Client: My target is a mobilization protein from Pseudomonadota, possibly just one domain of it. Its sequence is: MATLEQQLAELEQKTARLKDKIKKQDTAEKVVIGGMMLAYARKNPNNAKRLLELMQTELREQDLKRVQRAVSELNLVVGNAELASIGNHQGGNYANT

My starting binder is an antibody Fv: VH: EVKLLESGPGLVQPSQTLSLTCTVSGFSLTSYGVSWVRQPPGKGLEWIAAISLKGSTDYNSALKSRLSINRDTSKSQVFLKMNSLQTEDTAIYFCTRYRIGAPFEYWGPGTMVTVSS VL: DIQMTQSPPSLSASLGDKVTITCQASQDIYHNVAWYQQKPGKAPRQLIRYAQFLDLGTPSRFSGSGSGRDFSFSISNVASEDIASYYCLQTVGPSTFGAGTKLEIK

In silico complex, binder last:
Amino acid sequence: MATLEQQLAELEQKTARLKDKIKKQDTAEKVVIGGMMLAYARKNPNNAKRLLELMQTELREQDLKRVQRAVSELNLVVGNAELASIGNHQGGNYANT
Amino acid sequence: EVKLLESGPGLVQPSQTLSLTCTVSGFSLTSYGVSWVRQPPGKGLEWIAAISLKGSTDYNSALKSRLSINRDTSKSQVFLKMNSLQTEDTAIYFCTRYRIGAPFEYWGPGTMVTVSS
Amino acid sequence: DIQMTQSPPSLSASLGDKVTITCQASQDIYHNVAWYQQKPGKAPRQLIRYAQFLDLGTPSRFSGSGSGRDFSFSISNVASEDIASYYCLQTVGPSTFGAGTKLEIK
Repeated sequence: MATLEQQLAELEQKTARLKDKIKKQDTAEKVVIGGMMLAYARKNPNNAKRLLELMQTELREQDLKRVQRAVSELNLVVGNAELASIGNHQGGNYANT
Repeated sequence: EVKLLESGPGLVQPSQTLSLTCTVSGFSLTSYGVSWVRQPPGKGLEWIAAISLKGSTDYNSALKSRLSINRDTSKSQVFLKMNSLQTEDTAIYFCTRYRIGAPFEYWGPGTMVTVSS
Repeated sequence: DIQMTQSPPSLSASLGDKVTITCQASQDIYHNVAWYQQKPGKAPRQLIRYAQFLDLGTPSRFSGSGSGRDFSFSISNVASEDIASYYCLQTVGPSTFGAGTKLEIK
């Protein structure tokens, strides 16, 4: 029969492992949802514009600073669509020189 | 029509406090932030402070200890305060609006501030 | 803070020339560069945002390119109305301008 101290240690290890599994699942869901939102925004400039607006209004300033690569990519999606809509389909700066 | 207009004292003495107002129209301060940019005579542009559409403030690190920015969204006004003025603070002071997707696209005409004893 | 090293500080061109101005950021700023034209006694005017997109009303002889840390701005077929100072701006961190480039026409 394991000592009471050994039994307590086993329960503490089981609890720690379960907490870790819960955290990993929560993180995985966040990554999937985040990836979906970015893919959705890349496919449609209106969605990109809307996501940029939400990021600007809903993120904490420190978190907004951490996602500047995504901000840049989404602004390119919007900018390319705006260029096409004013009738200059010869986008790309190289092609116009 | 989007407009920004700076107002301020023109001439101030060293060690005094500068108070500038940017009055905006054609947009809401809850939809766009405002930055202050200055330009000493014959020199380049220097960003000095910003207040975001959420009211979050940011400052040029070299000037931060002397600067304060705030706003009154109901009056469409942004206020800049700079303490302990020196002659090197002589410049044209501009306000300009910004948001993600629209960095500094509209500017006021600027107001000259001369710091002289 | 992010430094923007702009060069050259001045240049002189003949009408019809092509000129190029560069900015180098002290760190990766992705595409977050805008370019400004400022005529004497006037507020700056934005010409280009996000490195490459011409603002509405910017003549097509203006162009921009680059990503990461290295950015270029060019004027093809320089005209007399292009006499101005030009500045790059980064907006990833606390905003910083390049030191500027004064363009003169011979």

Where does it sit?

Consultant: On a mostly helical surface running from Lys49 to Leu83, with a short loop at Leu59 and Arg60. Numbering is sequential along each chain; H: and L: mark the heavy and light chains, and target residues have no prefix. H:Leu53, H:Lys54 and H:Ile100 gather around Gln56 and Thr57, while the light chain follows the helix from Gln68 onward.

All structures and outcomes here are computed, not measured. Each trial is compared with the template, the best design so far.

Client: Is H:Gly101Gln + L:Phe53Trp better, worse or the same for binding?

Consultant: The same, by prediction. In CDR-H3, glutamine reaches Leu52, where glycine only grazed Asn75. In CDR-L2, tryptophan keeps Gly79 but trades Leu76 and Asn80 for Asn93. The pose shifts, adding hydrogen bonds but breaking the salt bridge from L:Arg49 to Glu82, so gains and losses may cancel. The template stands.

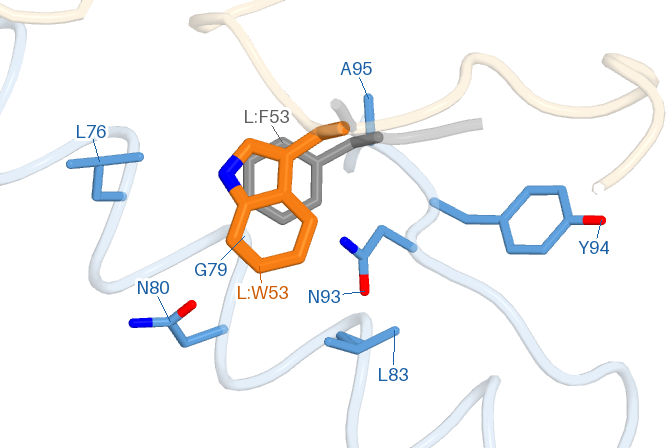
L:Phe53Trp near Leu76, Gly79, Asn80 and Asn93, with the old side chain gray, the new one orange and target residues blue. Each close-up shows one of several predicted models, with close polar atoms joined by dashes; a bond that most other predictions lack is treated as absent in the text.

Client: Does H:Arg99Ser bind more tightly than the template?

Consultant: No, predicted binding is essentially unchanged. This CDR-H3 arginine only brushes Glu53 and Gln56, and serine still brushes Gln56, so the long, charged side chain seems dispensable. The mutation is not kept.

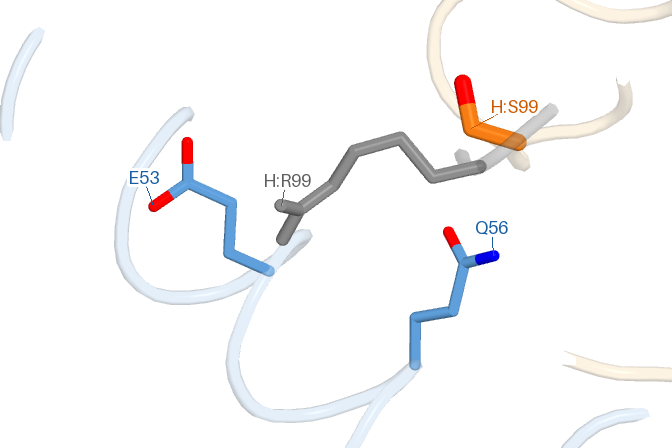
H:Arg99Ser beside Glu53 and Gln56.

Client: Would ordering L:His31Leu + L:Tyr50Leu give me a better binder?

Consultant: No, a far worse one is predicted, with no reliable placement on the target. In the template, L:His31 hydrogen-bonds to Ser72 and rests on Leu76, while L:Tyr50 hydrogen-bonds to Asn75. Leucine side chains cannot make such bonds, which may explain the loss, though either mutation could be responsible.

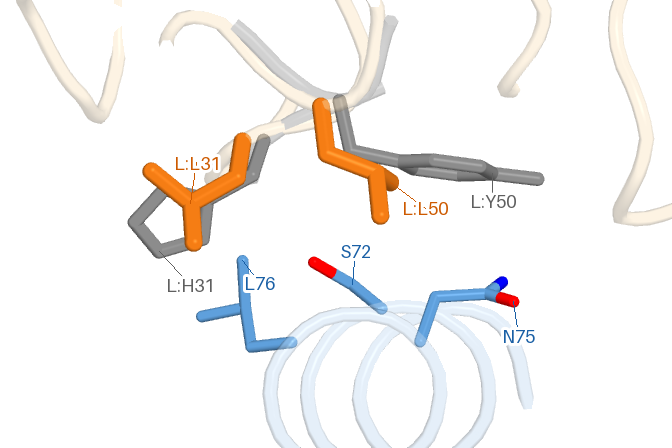
L:His31Leu + L:Tyr50Leu laid onto the template's pose, near Ser72, Asn75 and Leu76.

Client: Does H:Gly101Arg show enhanced affinity?

Consultant: Yes, predicted affinity is enhanced, and this becomes the template. Where glycine offered almost nothing, arginine lies against Leu52 and Lys49, despite sharing the lysine's charge. The pose shifts, with H:Asp58 gaining a salt bridge to Lys65 and L:Asn32 a hydrogen bond to Gln68. The benefit may come from both the long side chain and the repositioning.

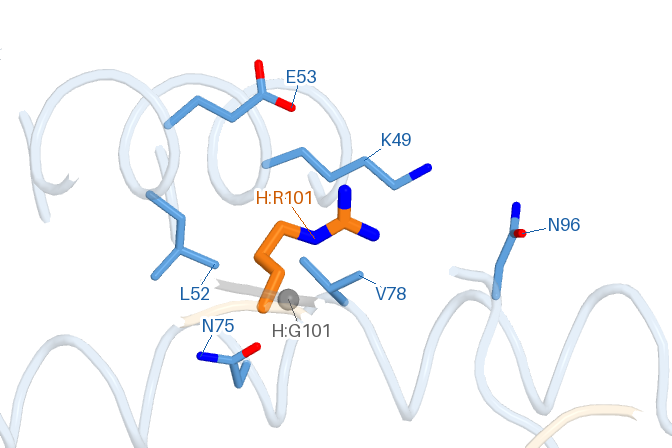
H:Gly101Arg near Lys49, Leu52 and Asn75.

Client: How does H:Ser56Arg + H:Asp58Asn + L:Tyr30His + L:Asp55Tyr compare?

Consultant: Far worse in the prediction, which finds no dependable pose. H:Ser56 touches Glu61 in the template, and L:Asp55 is peripheral. Neutralizing H:Asp58 removes the partner charge for Lys65, and histidine offers less surface than L:Tyr30 spreads over Gln68, Arg69 and Ser72. Both are plausible causes, but neither is isolated.

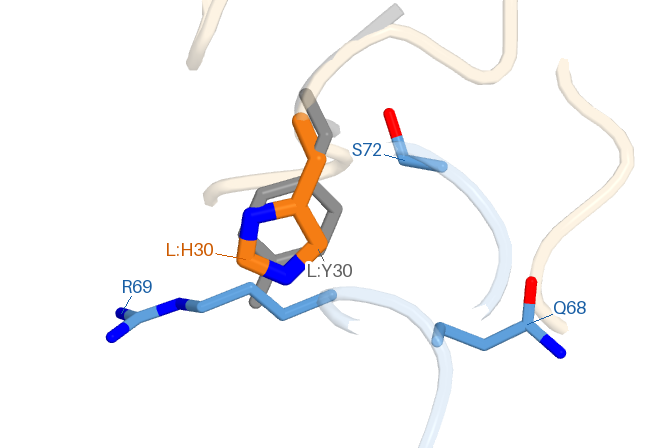
L:Tyr30His beside Gln68, Arg69 and Ser72.

Client: Does H:Tyr98Trp + H:Arg99Ser tighten binding?

Consultant: Yes, it is modelled to bind more tightly, and both mutations carry forward. Tryptophan presses against Gln56, which tyrosine hardly reached, while H:Ser99 remains marginal. The H:Ser31 backbone gains a hydrogen bond to Gln56, though H:Ile100 loses Leu64. Serine alone was neutral on the earlier template, so the larger ring is the likelier contributor.

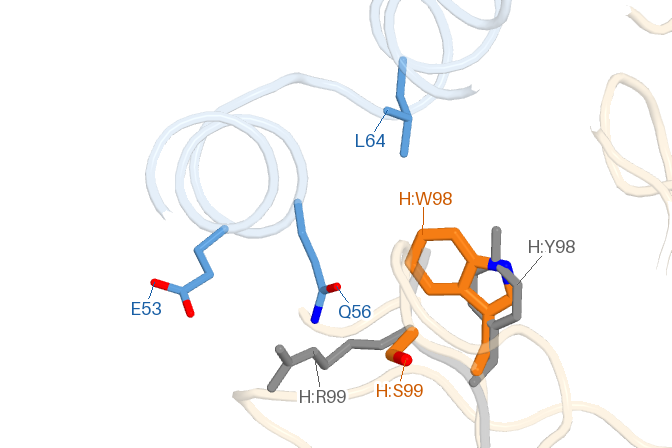
H:Tyr98Trp + H:Arg99Ser near Glu53, Gln56 and Leu64.

Client: Would H:Lys54Arg + H:Asp58Glu be a better binder to order?

Consultant: No, an equivalent one is expected, so the template stays. Both CDR-H2 mutations preserve charge. Arginine retains the lysine's hydrogen bonds to the backbone of Thr57, Glu58 and Leu59, and glutamate still pairs with Lys65. An added salt bridge from H:Arg54 to Glu61 brings no evident benefit.

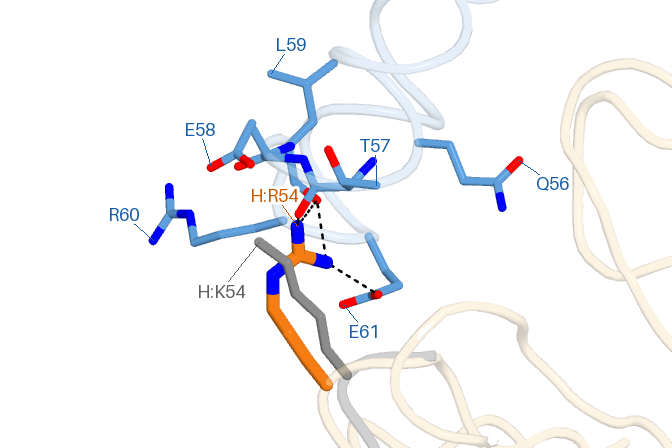
H:Lys54Arg beside Thr57, Glu58, Leu59 and Glu61.

Client: Is affinity enhanced with H:Ser31Lys + H:Leu53Gly + H:Lys54Arg + H:Pro103Leu?

Consultant: Yes, computed affinity improves, and all four enter the template. H:Lys31 lacks the serine's backbone bond to Gln56, and H:Gly53 and H:Trp98 no longer pack there. H:Arg54 lies along Thr57 to Leu59, keeping the backbone bond only to Glu58. H:103 makes no lasting contact either way. H:Ile100 regains Leu64, but the contacts do not really explain the gain.

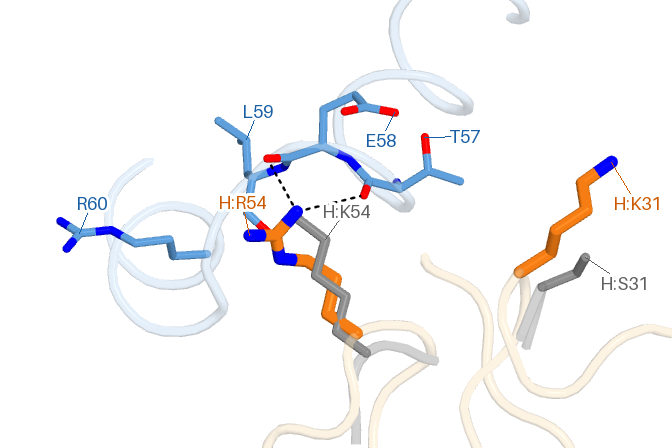
H:Ser31Lys and H:Lys54Arg near Thr57, Glu58, Leu59 and Arg60.

Client: Is H:Ser52Gly + L:Phe53Met better, worse or the same?

Consultant: Worse, as predicted, so it is dropped. Glycine gives up a faint touch on Glu61. The L:Phe53 ring covers Leu76, Gly79, Asn80 and Leu83, whereas methionine reaches only Gly79. That lost coverage could matter, but so could a more flexible CDR-H2, where H:Arg54 slips off Leu59.

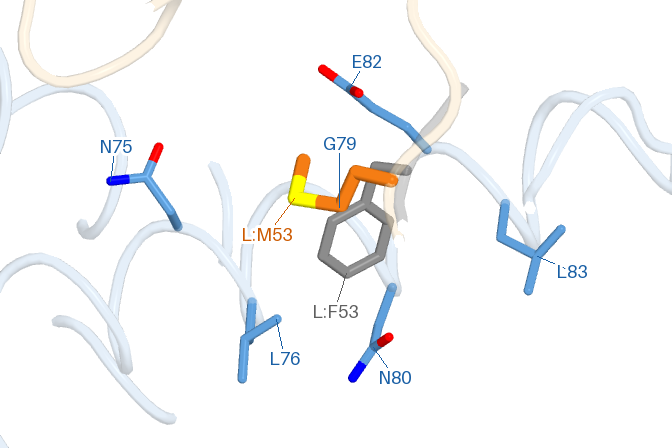
L:Phe53Met near Leu76, Gly79, Asn80 and Leu83.

Client: Does H:Ser99Gly + H:Ile100Val bind more tightly?

Consultant: No, modelled binding is about the same, and neither is adopted. H:99 still only skims Gln56. Valine keeps the isoleucine's contacts with Leu52, Gln56, Leu64 and Val71 and its backbone bond to Gln56, losing the one to Asn75. This largely hydrophobic patch appears to accept either branched side chain.

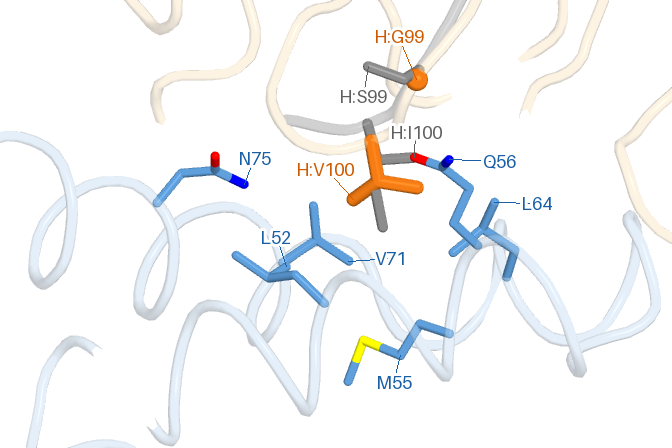
H:Ser99Gly + H:Ile100Val near Leu52, Gln56, Leu64 and Val71.

Client: Would ordering L:Val92Ile get me a better binder?

Consultant: No, the prediction is for an equivalent one, so valine stays. Both residues sit against Gln68 from CDR-L3, and the extra carbon finds no new partner.

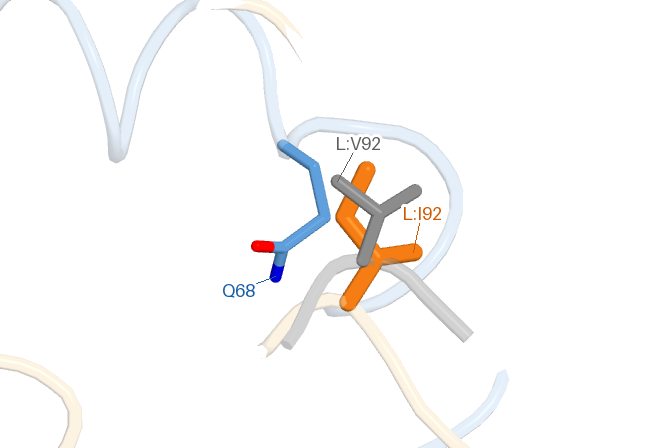
L:Val92Ile beside Gln68.

Client: Does H:Lys31Tyr + H:Arg54Thr + H:Ser56Asp + L:Asn32Phe enhance affinity?

Consultant: No, predicted affinity is diminished, and the template holds. H:Tyr31 engages Gln56 and Thr57 more closely, and H:Asp56 bonds to the Glu61 backbone. However, the short H:Thr54 loses the arginine's hold on Glu58, and L:Phe32 replaces a hydrogen bond to Gln68 with packing on Gln68, Val71 and Ser72. Those lost polar contacts may outweigh the additions.

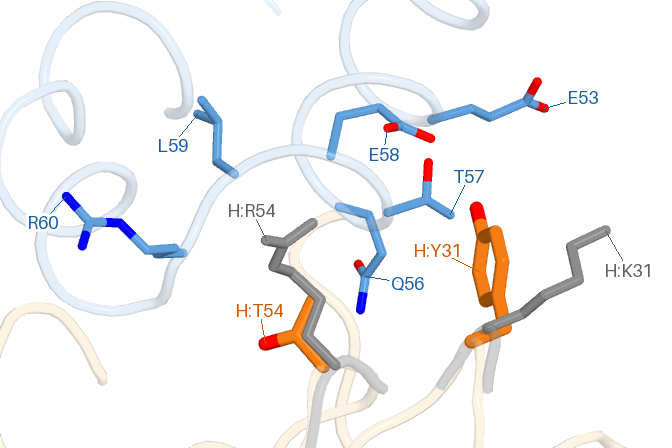
H:Lys31Tyr and H:Arg54Thr near Gln56, Thr57, Glu58 and Leu59.

Client: Where does L:Tyr50Lys + L:Phe53Val stand against the template?

Consultant: It is predicted to be far worse, with no trustworthy pose. CDR-L2 loses two rings together: the tyrosine that meets Val71 and bonds to Asn75, and the phenylalanine spanning Leu76 to Leu83. A flexible, charged lysine and a small valine probably cannot cover that stretch of helix.

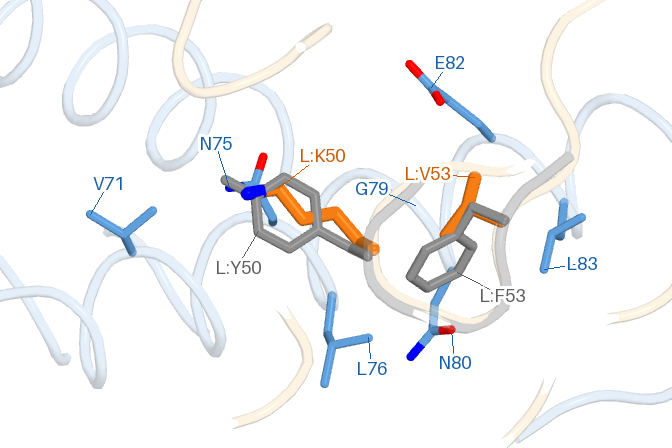
L:Tyr50Lys + L:Phe53Val near Val71, Asn75, Leu76 and Leu83.

Client: Does H:Ser52Thr + H:Arg54Lys + L:Tyr30Asp + L:His31Lys bind more tightly?

Consultant: No, computed binding is much weaker, and the pose is uncertain. H:Ser52 scarcely meets Glu61, and lysine served at H:54 in earlier templates. Suspicion therefore falls on CDR-L1, where charged residues replace the tyrosine lying over Gln68 and Arg69 and the histidine bonded to Ser72.

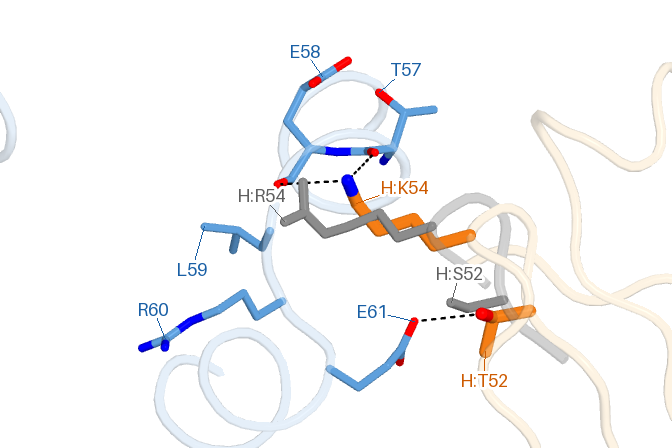
H:Ser52Thr and H:Arg54Lys near Thr57, Glu58, Leu59 and Glu61.

Client: Would I get a better binder by ordering H:Arg101Lys + L:Asn32Leu?

Consultant: No, a worse one is expected, so I would keep the template. Lysine retains Leu52 and exchanges Lys49 for a salt bridge to Glu53. Leucine touches Gln68 and Ser72 but cannot make the asparagine's hydrogen bond. As with L:Phe32, L:Tyr50 loses Val71 and L:Val92 loses Gln68, hinting that a hydrophobic residue at L:32 unsettles its neighbours.

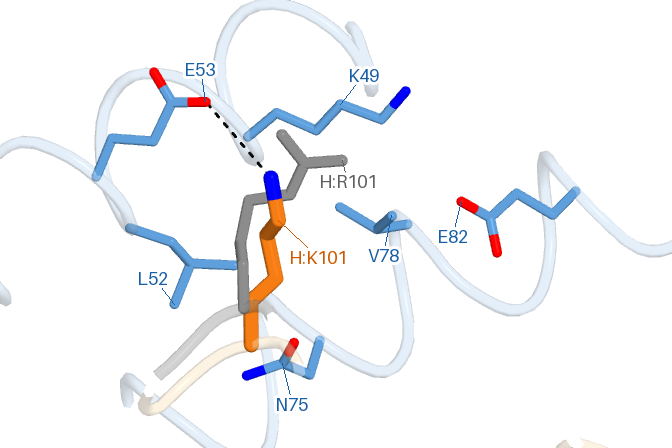
H:Arg101Lys near Lys49, Leu52 and Glu53.

Client: Does L:Phe53Asn show enhanced affinity?

Consultant: No, predicted affinity is comparable, and phenylalanine stays. Asparagine gives up Leu76 and Leu83 but keeps Gly79 and hydrogen-bonds to Asn80, while H:Arg101 gains a bond to Asn75. Polar contacts can apparently compensate, so lost ring coverage alone may not explain the methionine and valine results.

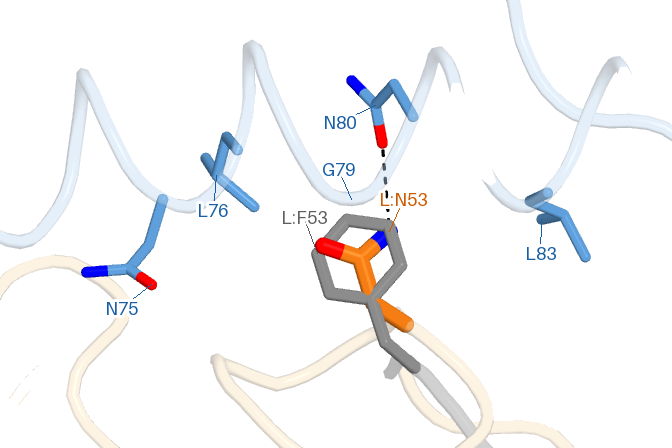
L:Phe53Asn near Leu76, Gly79, Asn80 and Leu83.

Client: Which design is best overall?

Consultant: The one carrying H:Ser31Lys + H:Leu53Gly + H:Lys54Arg + H:Tyr98Trp + H:Arg99Ser + H:Gly101Arg + H:Pro103Leu, with the light chain unchanged. It is predicted to bind far better than the starting design, with moderate confidence in the modelled interface. Its sequence is: VH: EVKLLESGPGLVQPSQTLSLTCTVSGFSLTKYGVSWVRQPPGKGLEWIAAISGRGSTDYNSALKSRLSINRDTSKSQVFLKMNSLQTEDTAIYFCTRWSIRALFEYWGPGTMVTVSS VL: DIQMTQSPPSLSASLGDKVTITCQASQDIYHNVAWYQQKPGKAPRQLIRYAQFLDLGTPSRFSGSGSGRDFSFSISNVASEDIASYYCLQTVGPSTFGAGTKLEIK

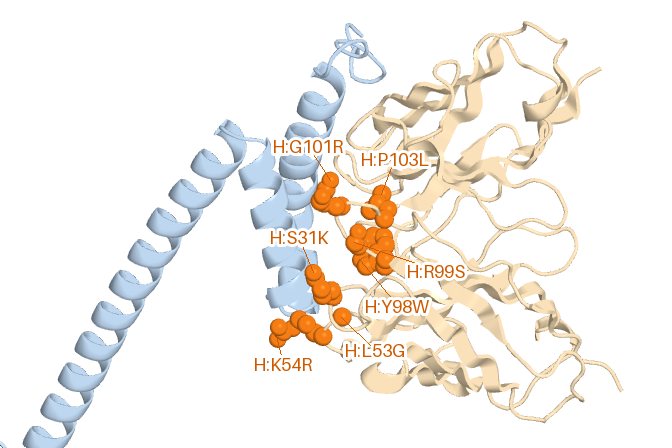
The whole final complex, with the target pale blue, the binder pale orange and side chains that differ from the start as orange spheres.

Client: What does this target want from a binder?

Consultant: On the heavy chain, the predictions favor a branched hydrophobic residue at H:100 for Leu52, Leu64 and Val71, and arginine at H:101 against Lys49 and Leu52. They also favor a long, basic side chain at H:54 for the backbone around Glu58, and an acid at H:58 for Lys65.

On the light chain, they favor rings and hydrogen bonders along the helix: L:Tyr30 over Gln68 and Arg69, L:His31 at Ser72, L:Asn32 at Gln68 and L:Tyr50 at Asn75. L:53 accepts phenylalanine or asparagine, L:92 valine or isoleucine, and H:99 needs little side chain.

Avoid replacing L:Tyr30, L:His31 or L:Tyr50, making L:32 hydrophobic or shortening H:54. Each accompanies weaker predicted binding, though always alongside other mutations.